# Fitting a nanobody to the helices and strand of a barrel protein

How can a binder cover a surface that is part greasy and part charged? This site, on a stress responsive alpha/beta barrel protein from Actinomycetes, mixes small hydrophobic side chains and aromatic rings with glutamate, aspartate and arginine. Burying the nonpolar patches releases water, but any charge buried with them needs a partner.

The target sequence is: MISHLAVFRWHDDVDPADVERLCAALATLPAQIPELASYRFGPDLGLRAGNADFGVLAQLPDAAAVATYLDHPAHQDVVRTFTSVMVAQRATVQFVSG

The starting nanobody is: QVQLQESGGGLVQAGGSLRLSCAASGTISDIALAGWYRQAPGKEREFVATITRRGYDYYADSVKGRFTISRDNAKNTVYLQMNSLKPEDTAVYYCAVSLDIYSGDYYWGQGTQVTVSS

Modelled complex:
């Protein structure tokens, strides 16, 4: 099992309604991308100073499934519609899990 | 737990309209996200529309401007108004709900058939 973790910091003009719309769009992906074994996302809880604003955690069986997810048209539509205009900074990592 | 029952499907001429309903057991206020998906024979399941508890809707490009999702919390019901129907809209339509907007873990209905004839 591979975890793909993405962490975002927003532009200053992103508001909670924008984040809720992004969440609704991300939530459509598991039904469209059967390779997703687990999919979780959400805003930072604000528990520590210096945290980013949002996280996405995808779990996939192998590297080919990671590529299928990242290149999937539904995922690319979410990126074009939301994250490309909301995200000021991003970091990603894939690691062996579970 | 949540159980879902779709209704309102049927046969309609191209250009016509249908309204799908999805009755949820339990209170609709526990549902963070409701949506409609569809699957034609031999094809993968396709996203149609979602709506959050606060009323923020999101649509697939193929239905934007023609379909409208809504929810009625007093009736524990989610609706899909389908206008200007085309033969390519023919599919089994599934209602899906999630109790958590931060995941795509859905409860699914049994589906209702929509057939659009030319």
């Amino acid at each position: 099992m591979i975890s793909h973790l993405a962490v975002f910091r927003w532009h200053d003009d992103v508001d909670p309604a924008d984040v809720e719309r992004l969440c609704a769009a991300l939530a459509t992906l598991p039904a469209q991308i059967p390779e997703l074994a687990s999919y979780r996302f959400g805003p930072d809880l604000g528990l520590r100073a210096g945290n980013a604003d949002f996280g996405v955690l995808a779990q996939l069986p192998d590297a080919a499934a990671v590529a299928t997810y990242l290149d999937h048209p539904a995922h690319q539509d979410v990126v074009r519609t939301f994250t490309s205009v909301m995200v000021a900074q991003r970091a990603t990592v894939q690691f062996v899990s579970g | 737990q949540v159980q879902l029952q779709e209704s309102g499907g049927g046969l309609v001429q191209a250009g016509g309209s249908l309204r799908l309903s999805c009755a949820a057991s339990g209170t609709i206020s526990d549902i963070a996200l409701a949506g409609w998906y569809r699957q034609a024979p031999g094809k993968e399941r396709e996203f149609v529309a979602t709506i959050t508890r606060r009323g923020y809707d999101y649509y697939a490009d193929s239905v934007k401007g023609r379909f409208t999702i809504s929810r009625d919390n007093a009736k524990n019901t989610v609706y899909l108004q389908m206008n200007s129907l085309k033969p390519e809209d023919t599919a089994v339509y599934y209602c899906a709900v999630s109790l958590d907007i931060y995941s795509g873990d859905y409860y699914w209905g049994q589906g209702t058939q929509v057939t659009v004839s030319s």

Nothing here is measured: the structures and outcomes all come from computational prediction. Numbering runs sequentially along each chain, without an antibody numbering scheme. Each variant is built on and compared with the reference, the best design up to that point. Swaps are always in the binder.

## 1. Position 52

Q: Thr52 in CDR2 touches and hydrogen-bonds to the target's Glu20. What does isoleucine in its place do?

A: The predicted effect is negative. Isoleucine touches target Glu20 and Ala24 but has no hydroxyl, so the lost hydrogen bond probably outweighs the added contact.

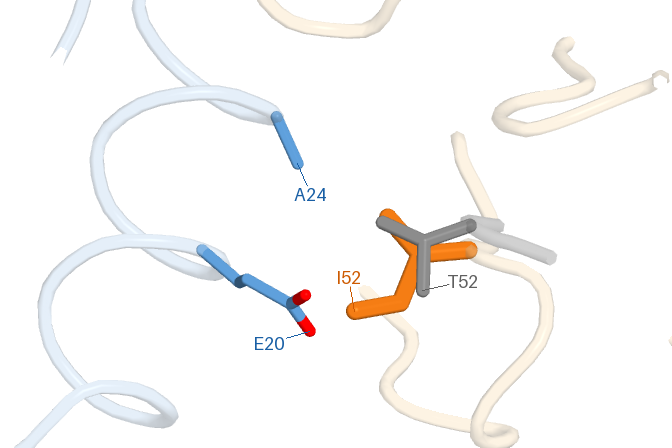
Isoleucine (new, orange) in place of Thr52 (old, gray), with the target's Glu20 and Ala24 (blue). Throughout, dashed lines are the polar contacts of just the one model drawn; some don't hold up in repeat predictions, and the text doesn't count them.

## 2. Position 101

Q: Ile101 in CDR3 rests against target Glu20 and Cys23. How does phenylalanine fare there?

A: Its predicted effect is negative. The ring keeps those neighbors and adds Ala24, so the contacts alone do not explain the result.

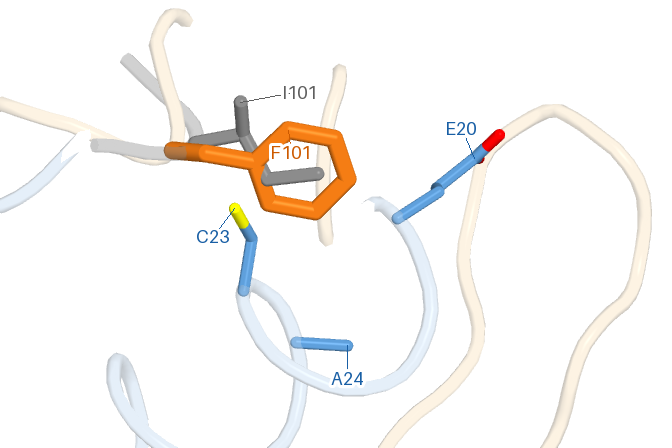
Phenylalanine in place of Ile101, with target Glu20, Cys23 and Ala24.

## 3. Positions 50 and 56

Q: In CDR2, Thr50 grazes target Ala24 and Thr28, while Tyr56 covers Ala17, Glu20 and Arg21. What follows from serine in place of Thr50 and lysine in place of Tyr56?

A: The predicted effect is strongly negative, and the binder can no longer be placed reliably. Lysine's charge may be unwelcome near Arg21, but the swaps cannot be judged separately.

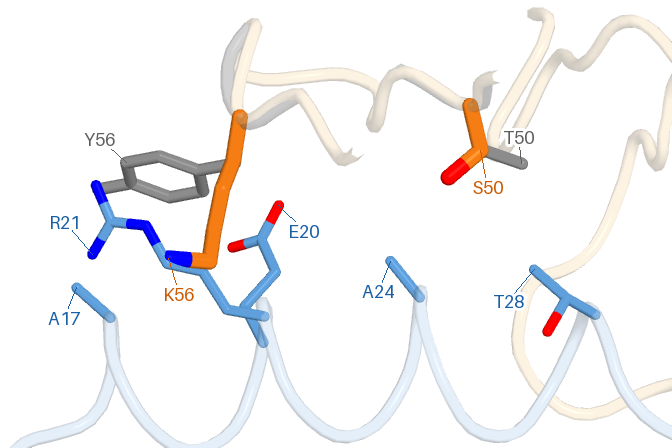
Serine in place of Thr50 and lysine in place of Tyr56, laid onto the earlier pose, with target Ala17, Glu20, Arg21, Ala24 and Thr28.

## 4. Positions 102 and 103

Q: In CDR3, Tyr102 lies against target Cys23, Phe41, Gly42 and Pro43, with a backbone-to-backbone hydrogen bond to Phe41. Ser103 touches target Arg40. What if threonine takes the place of both?

A: Together they have a negative predicted effect. Thr103 still meets Arg40, and Thr102 keeps the backbone bond but touches only Phe41. Losing the ring's coverage is a plausible cause, though neither swap is isolated.

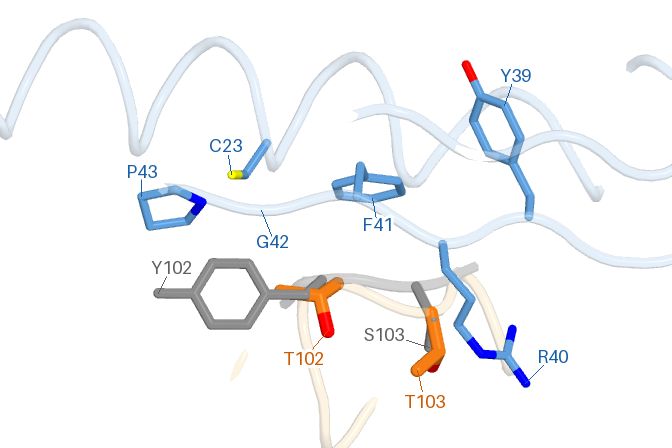
Threonines in place of Tyr102 and Ser103, with target Cys23, Arg40, Phe41, Gly42 and Pro43.

## 5. Position 104

Q: Gly104 in CDR3 only brushes target Ala27, Pro30, Tyr39 and Phe41. What does arginine do here?

A: The predicted effect is large and negative. Arginine reaches Pro30 but brings positive charge near target Arg40, and binder Tyr102 loses its backbone bond to Phe41. Repulsion and crowding probably both contribute.

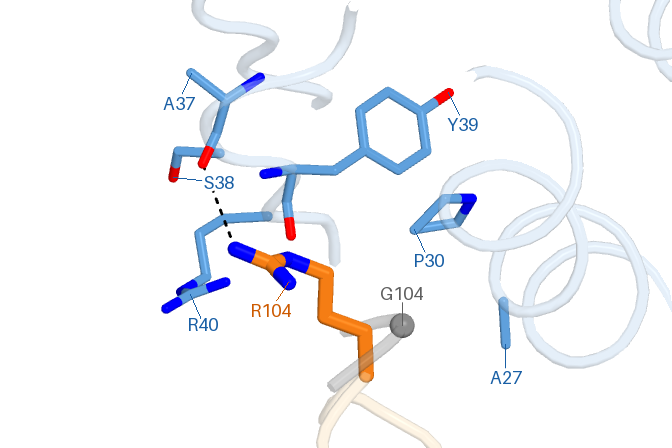
Arginine in place of Gly104, with target Ala27, Pro30, Tyr39 and Arg40.

## 6. Position 104

Q: What about uncharged phenylalanine in place of Gly104, amid the same light contacts?

A: The predicted effect is negative. The ring settles against target Pro30 and Tyr39, yet the loop may need glycine's small size or backbone freedom more than extra contact.

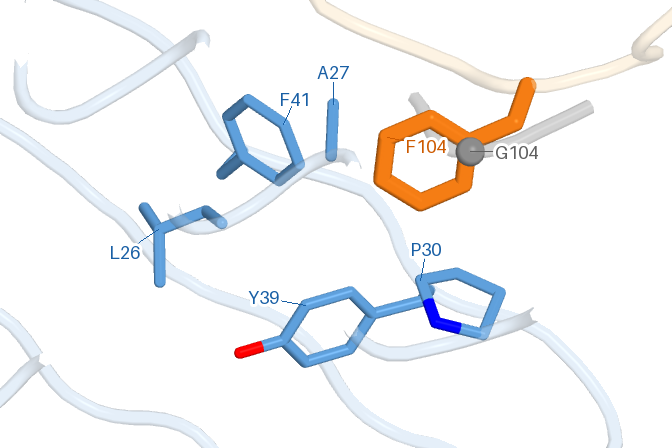
Phenylalanine in place of Gly104, with target Ala27, Pro30, Tyr39 and Phe41.

## 7. Positions 54 and 99

Q: Arg54 in CDR2 touches target Glu20 and forms a salt bridge with it; Leu99 in CDR3 has no lasting target contact. What comes of serine in place of Arg54 and phenylalanine in place of Leu99?

A: The predicted effect is positive, and this variant becomes the reference. Ser54 hydrogen-bonds to Glu20, while Phe99 makes no consistent contact. A short hydroxyl side chain may be cheaper to immobilize than arginine, or Phe99 may support the loop; the credit cannot be divided.

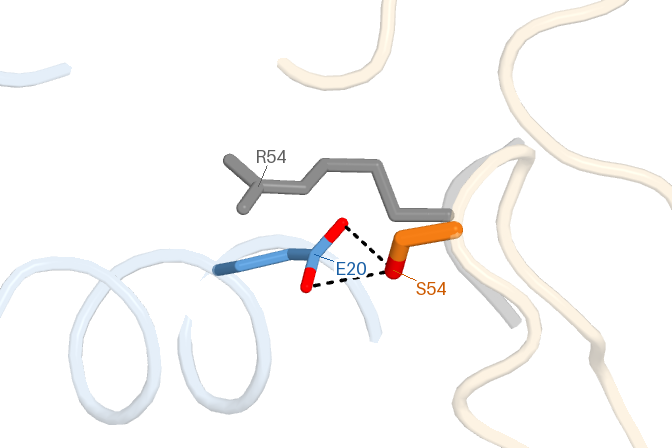
Serine in place of Arg54, with target Glu20.

## 8. Position 58

Q: Tyr58 in CDR2 leans on target Ala25, Thr28 and Phe82. What happens with asparagine in its place?

A: A negative effect is predicted. Asparagine holds no contact, and binder Thr52 loses its hydrogen bond to Glu20. The small amide seems unable to span this largely nonpolar patch.

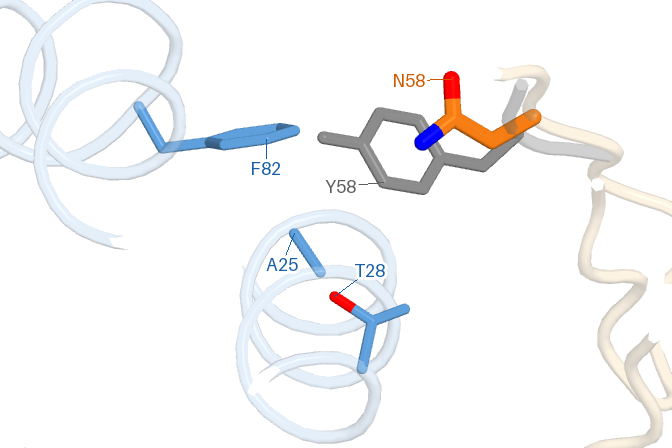
Asparagine in place of Tyr58, with target Ala25, Thr28 and Phe82.

## 9. Position 104

Q: Gly104 still skims target Ala27, Pro30, Tyr39 and Phe41. How does arginine in its place fare in the current reference?

A: Again the predicted effect is strongly negative. Arginine presses against the like-charged target Arg40. The binder loses Tyr102's backbone bond to Phe41, Asp105's salt bridge with Arg40 and Tyr106's contact with Ala27, suggesting a displaced loop.

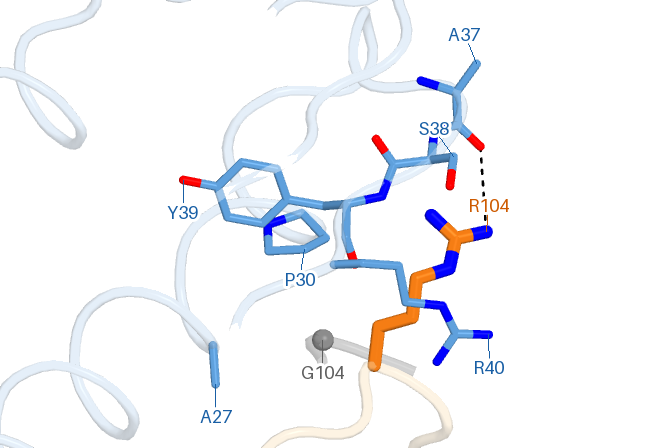
Arginine in place of Gly104, with target Ala27, Pro30, Tyr39 and Arg40.

## 10. Position 54

Q: Ser54 hydrogen-bonds to target Glu20. What does glutamate in its place bring?

A: It brings a negative predicted effect. The hydrogen bond gives way to neighboring carboxylates, which probably repel each other.

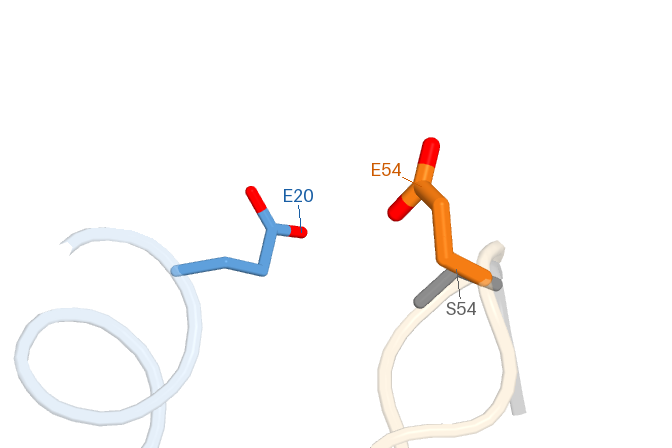
Glutamate in place of Ser54, with target Glu20.

## 11. Positions 58 and 103

Q: Tyr58 covers target Ala25, Thr28 and Phe82, and Ser103 touches target Arg40. What about arginine in place of Tyr58 and glycine in place of Ser103?

A: The predicted effect is about neutral, so the reference stays. Arg58 reaches Ala25 and Phe82 and forms a salt bridge with target Asp77; Gly103's backbone hydrogen-bonds to Arg40. However, the binder's Thr52 hydrogen bond and Asp105 salt bridge disappear, so gains and losses may cancel.

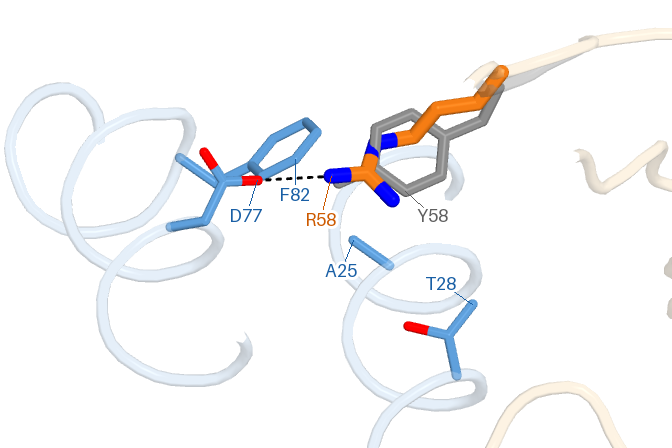
Arginine in place of Tyr58, with target Ala25, Thr28, Asp77 and Phe82.

## 12. Position 104

Q: How does the smaller threonine do in place of Gly104, which lightly meets target Ala27, Pro30, Tyr39 and Phe41?

A: The effect is predicted to be negative. Threonine touches Pro30 and Phe41 and hydrogen-bonds to Tyr39's backbone, but binder Tyr102 loses its backbone bond and Ser103 leaves Arg40. Even a modest side chain appears to disturb this loop.

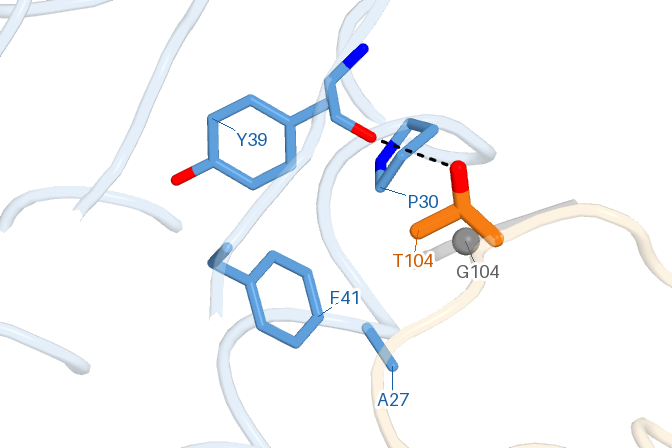
Threonine in place of Gly104, with target Ala27, Pro30, Tyr39 and Phe41.

## 13. Position 34

Q: Ala34 in CDR1 has no persistent target contact. What does methionine in its place do?

A: The predicted effect is positive, and Met34 joins the reference. It stays off the target too, so contacts offer no explanation. It may fill space within the nanobody and steady the loops.

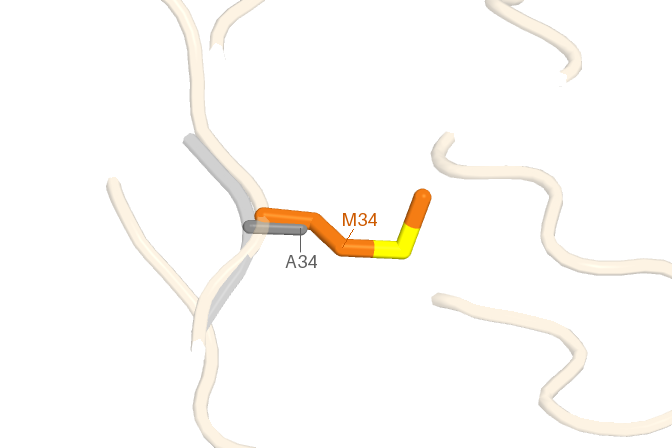
Methionine in place of Ala34, with no target residue close enough to draw.

## 14. Positions 50 and 106

Q: Thr50 grazes target Ala24 and Thr28. Tyr106 in CDR3 rests on target Ala27 and hydrogen-bonds to its backbone. What follows from valine in place of Thr50 and threonine in place of Tyr106?

A: The predicted effect is essentially nil, and neither swap is kept. Val50 meets Thr28, binder Tyr58 loses that contact, and Thr106 has no regular partner. The swaps may offset each other, or both may matter little.

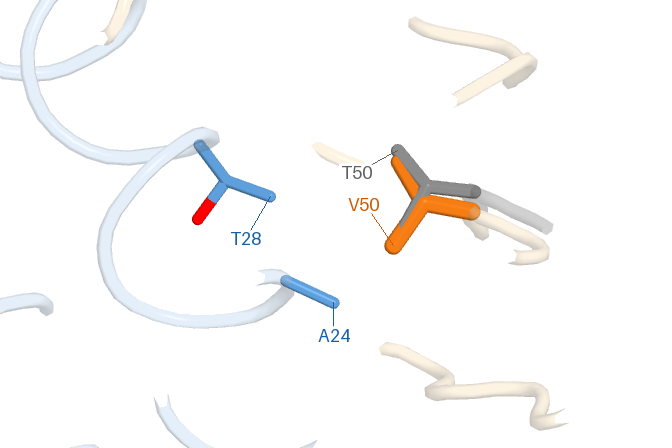
Valine in place of Thr50, with target Ala24 and Thr28.

## 15. Position 102

Q: Tyr102 spans target Cys23, Phe41, Gly42 and Pro43. What happens with tryptophan in place of Tyr102?

A: A large negative effect is predicted. The backbone bond survives, as do contacts with Cys23, Gly42 and Pro43, but packing against Phe41 goes. That hardly explains so large a drop; the bigger ring may fit awkwardly.

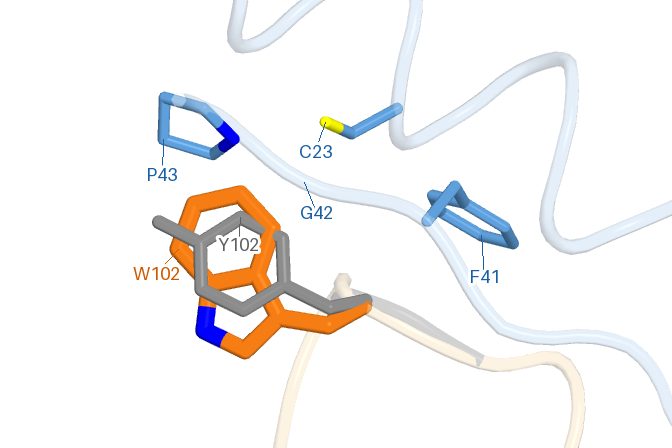
Tryptophan in place of Tyr102, with target Cys23, Phe41, Gly42 and Pro43.

## 16. Position 56

Q: In the current reference, Tyr56 touches target Arg21 and Ala24. How does isoleucine fare in its place?

A: Its predicted effect is positive, and Ile56 is carried forward. It nestles against Ala17, Glu20 and Arg21. A compact, uncharged side chain may fit well against the alanine and the carbon stems of the charged residues.

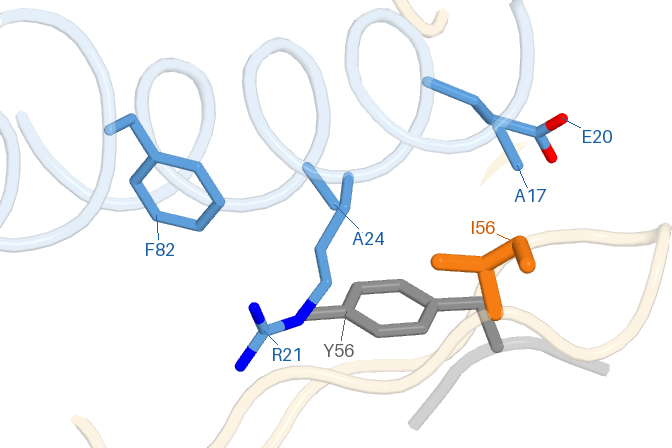
Isoleucine in place of Tyr56, with target Ala17, Glu20, Arg21 and Ala24.

## 17. Position 57

Q: The backbone of Asp57 in CDR2 hydrogen-bonds to target Arg21. What does leucine in place of Asp57 do?

A: The predicted effect is negative. Leucine only brushes Arg21, and the bond is gone. Aspartate may help by shaping the backbone or by attracting the arginine.

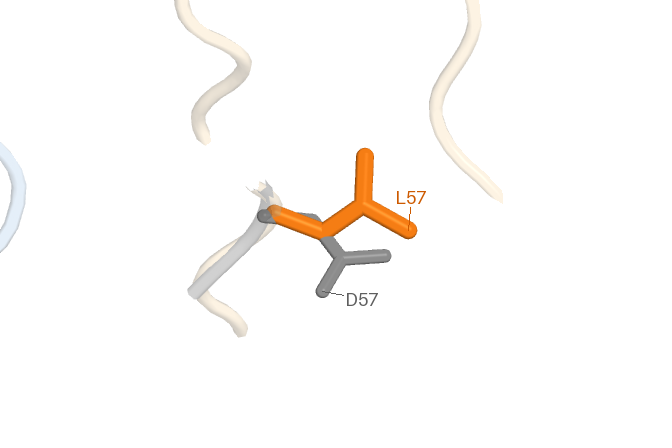
Leucine in place of Asp57, with no target residue close enough to draw.

## 18. Position 52

Q: Thr52 touches and hydrogen-bonds to target Glu20. What comes of arginine in place of Thr52?

A: The predicted effect is sharply negative, with no dependable binding pose. Although its charge complements Glu20, arginine is probably too long for a spot that suits a short hydroxyl side chain.

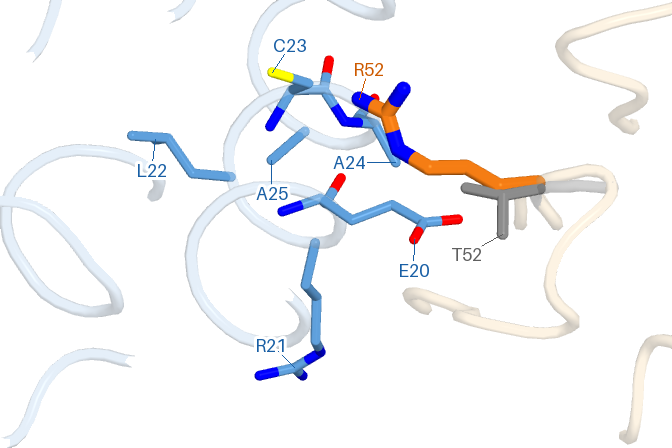
Arginine in place of Thr52, laid onto the earlier pose, with target residues Glu20 through Ala25.

## What this target asks of a binder

The best design is variant 16, which carries Met34, Ser54, Ile56 and Phe99. Its interface is modelled with confidence, and its predicted binding is far better than the starting design's.

Its sequence is: QVQLQESGGGLVQAGGSLRLSCAASGTISDIALMGWYRQAPGKEREFVATITRSGIDYYADSVKGRFTISRDNAKNTVYLQMNSLKPEDTAVYYCAVSFDIYSGDYYWGQGTQVTVSS

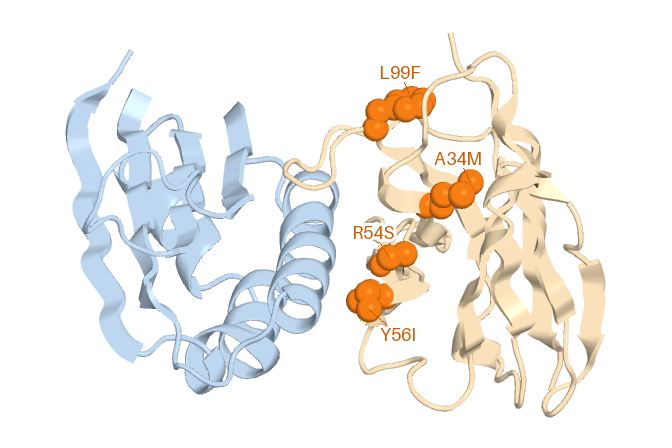
The final complex, with the target in pale blue, the binder in pale orange and the side chains that differ from the start as orange spheres.

Along the helices, the predictions favor short hydroxyl side chains at binder positions 52 and 54, facing target Glu20. They favor isoleucine at 56, aspartate at 57 near target Arg21, and a side chain at 58 long enough to reach target Ala25 and Phe82. Binder Leu33, Tyr37, Phe47 and Trp108 also cover target Ala24, Thr28, Ala31 and Gln32, though no variant tests them.

Along the strand, the predictions favor isoleucine at 101, tyrosine at 102 with its backbone bonded to target Phe41, and glycine at 104. Target Arg40 finds an acidic partner in CDR3, Asp105 at the start and Asp100 in the final model. Away from the interface, methionine is favored at 34.

The predictions argue against bigger rings at 101 and 102, a bulky residue at 52, an acid beside target Glu20, and every side chain tried at 104, especially arginine beside target Arg40. Here they tend to favor a close fit that preserves existing hydrogen bonds over simply adding contact.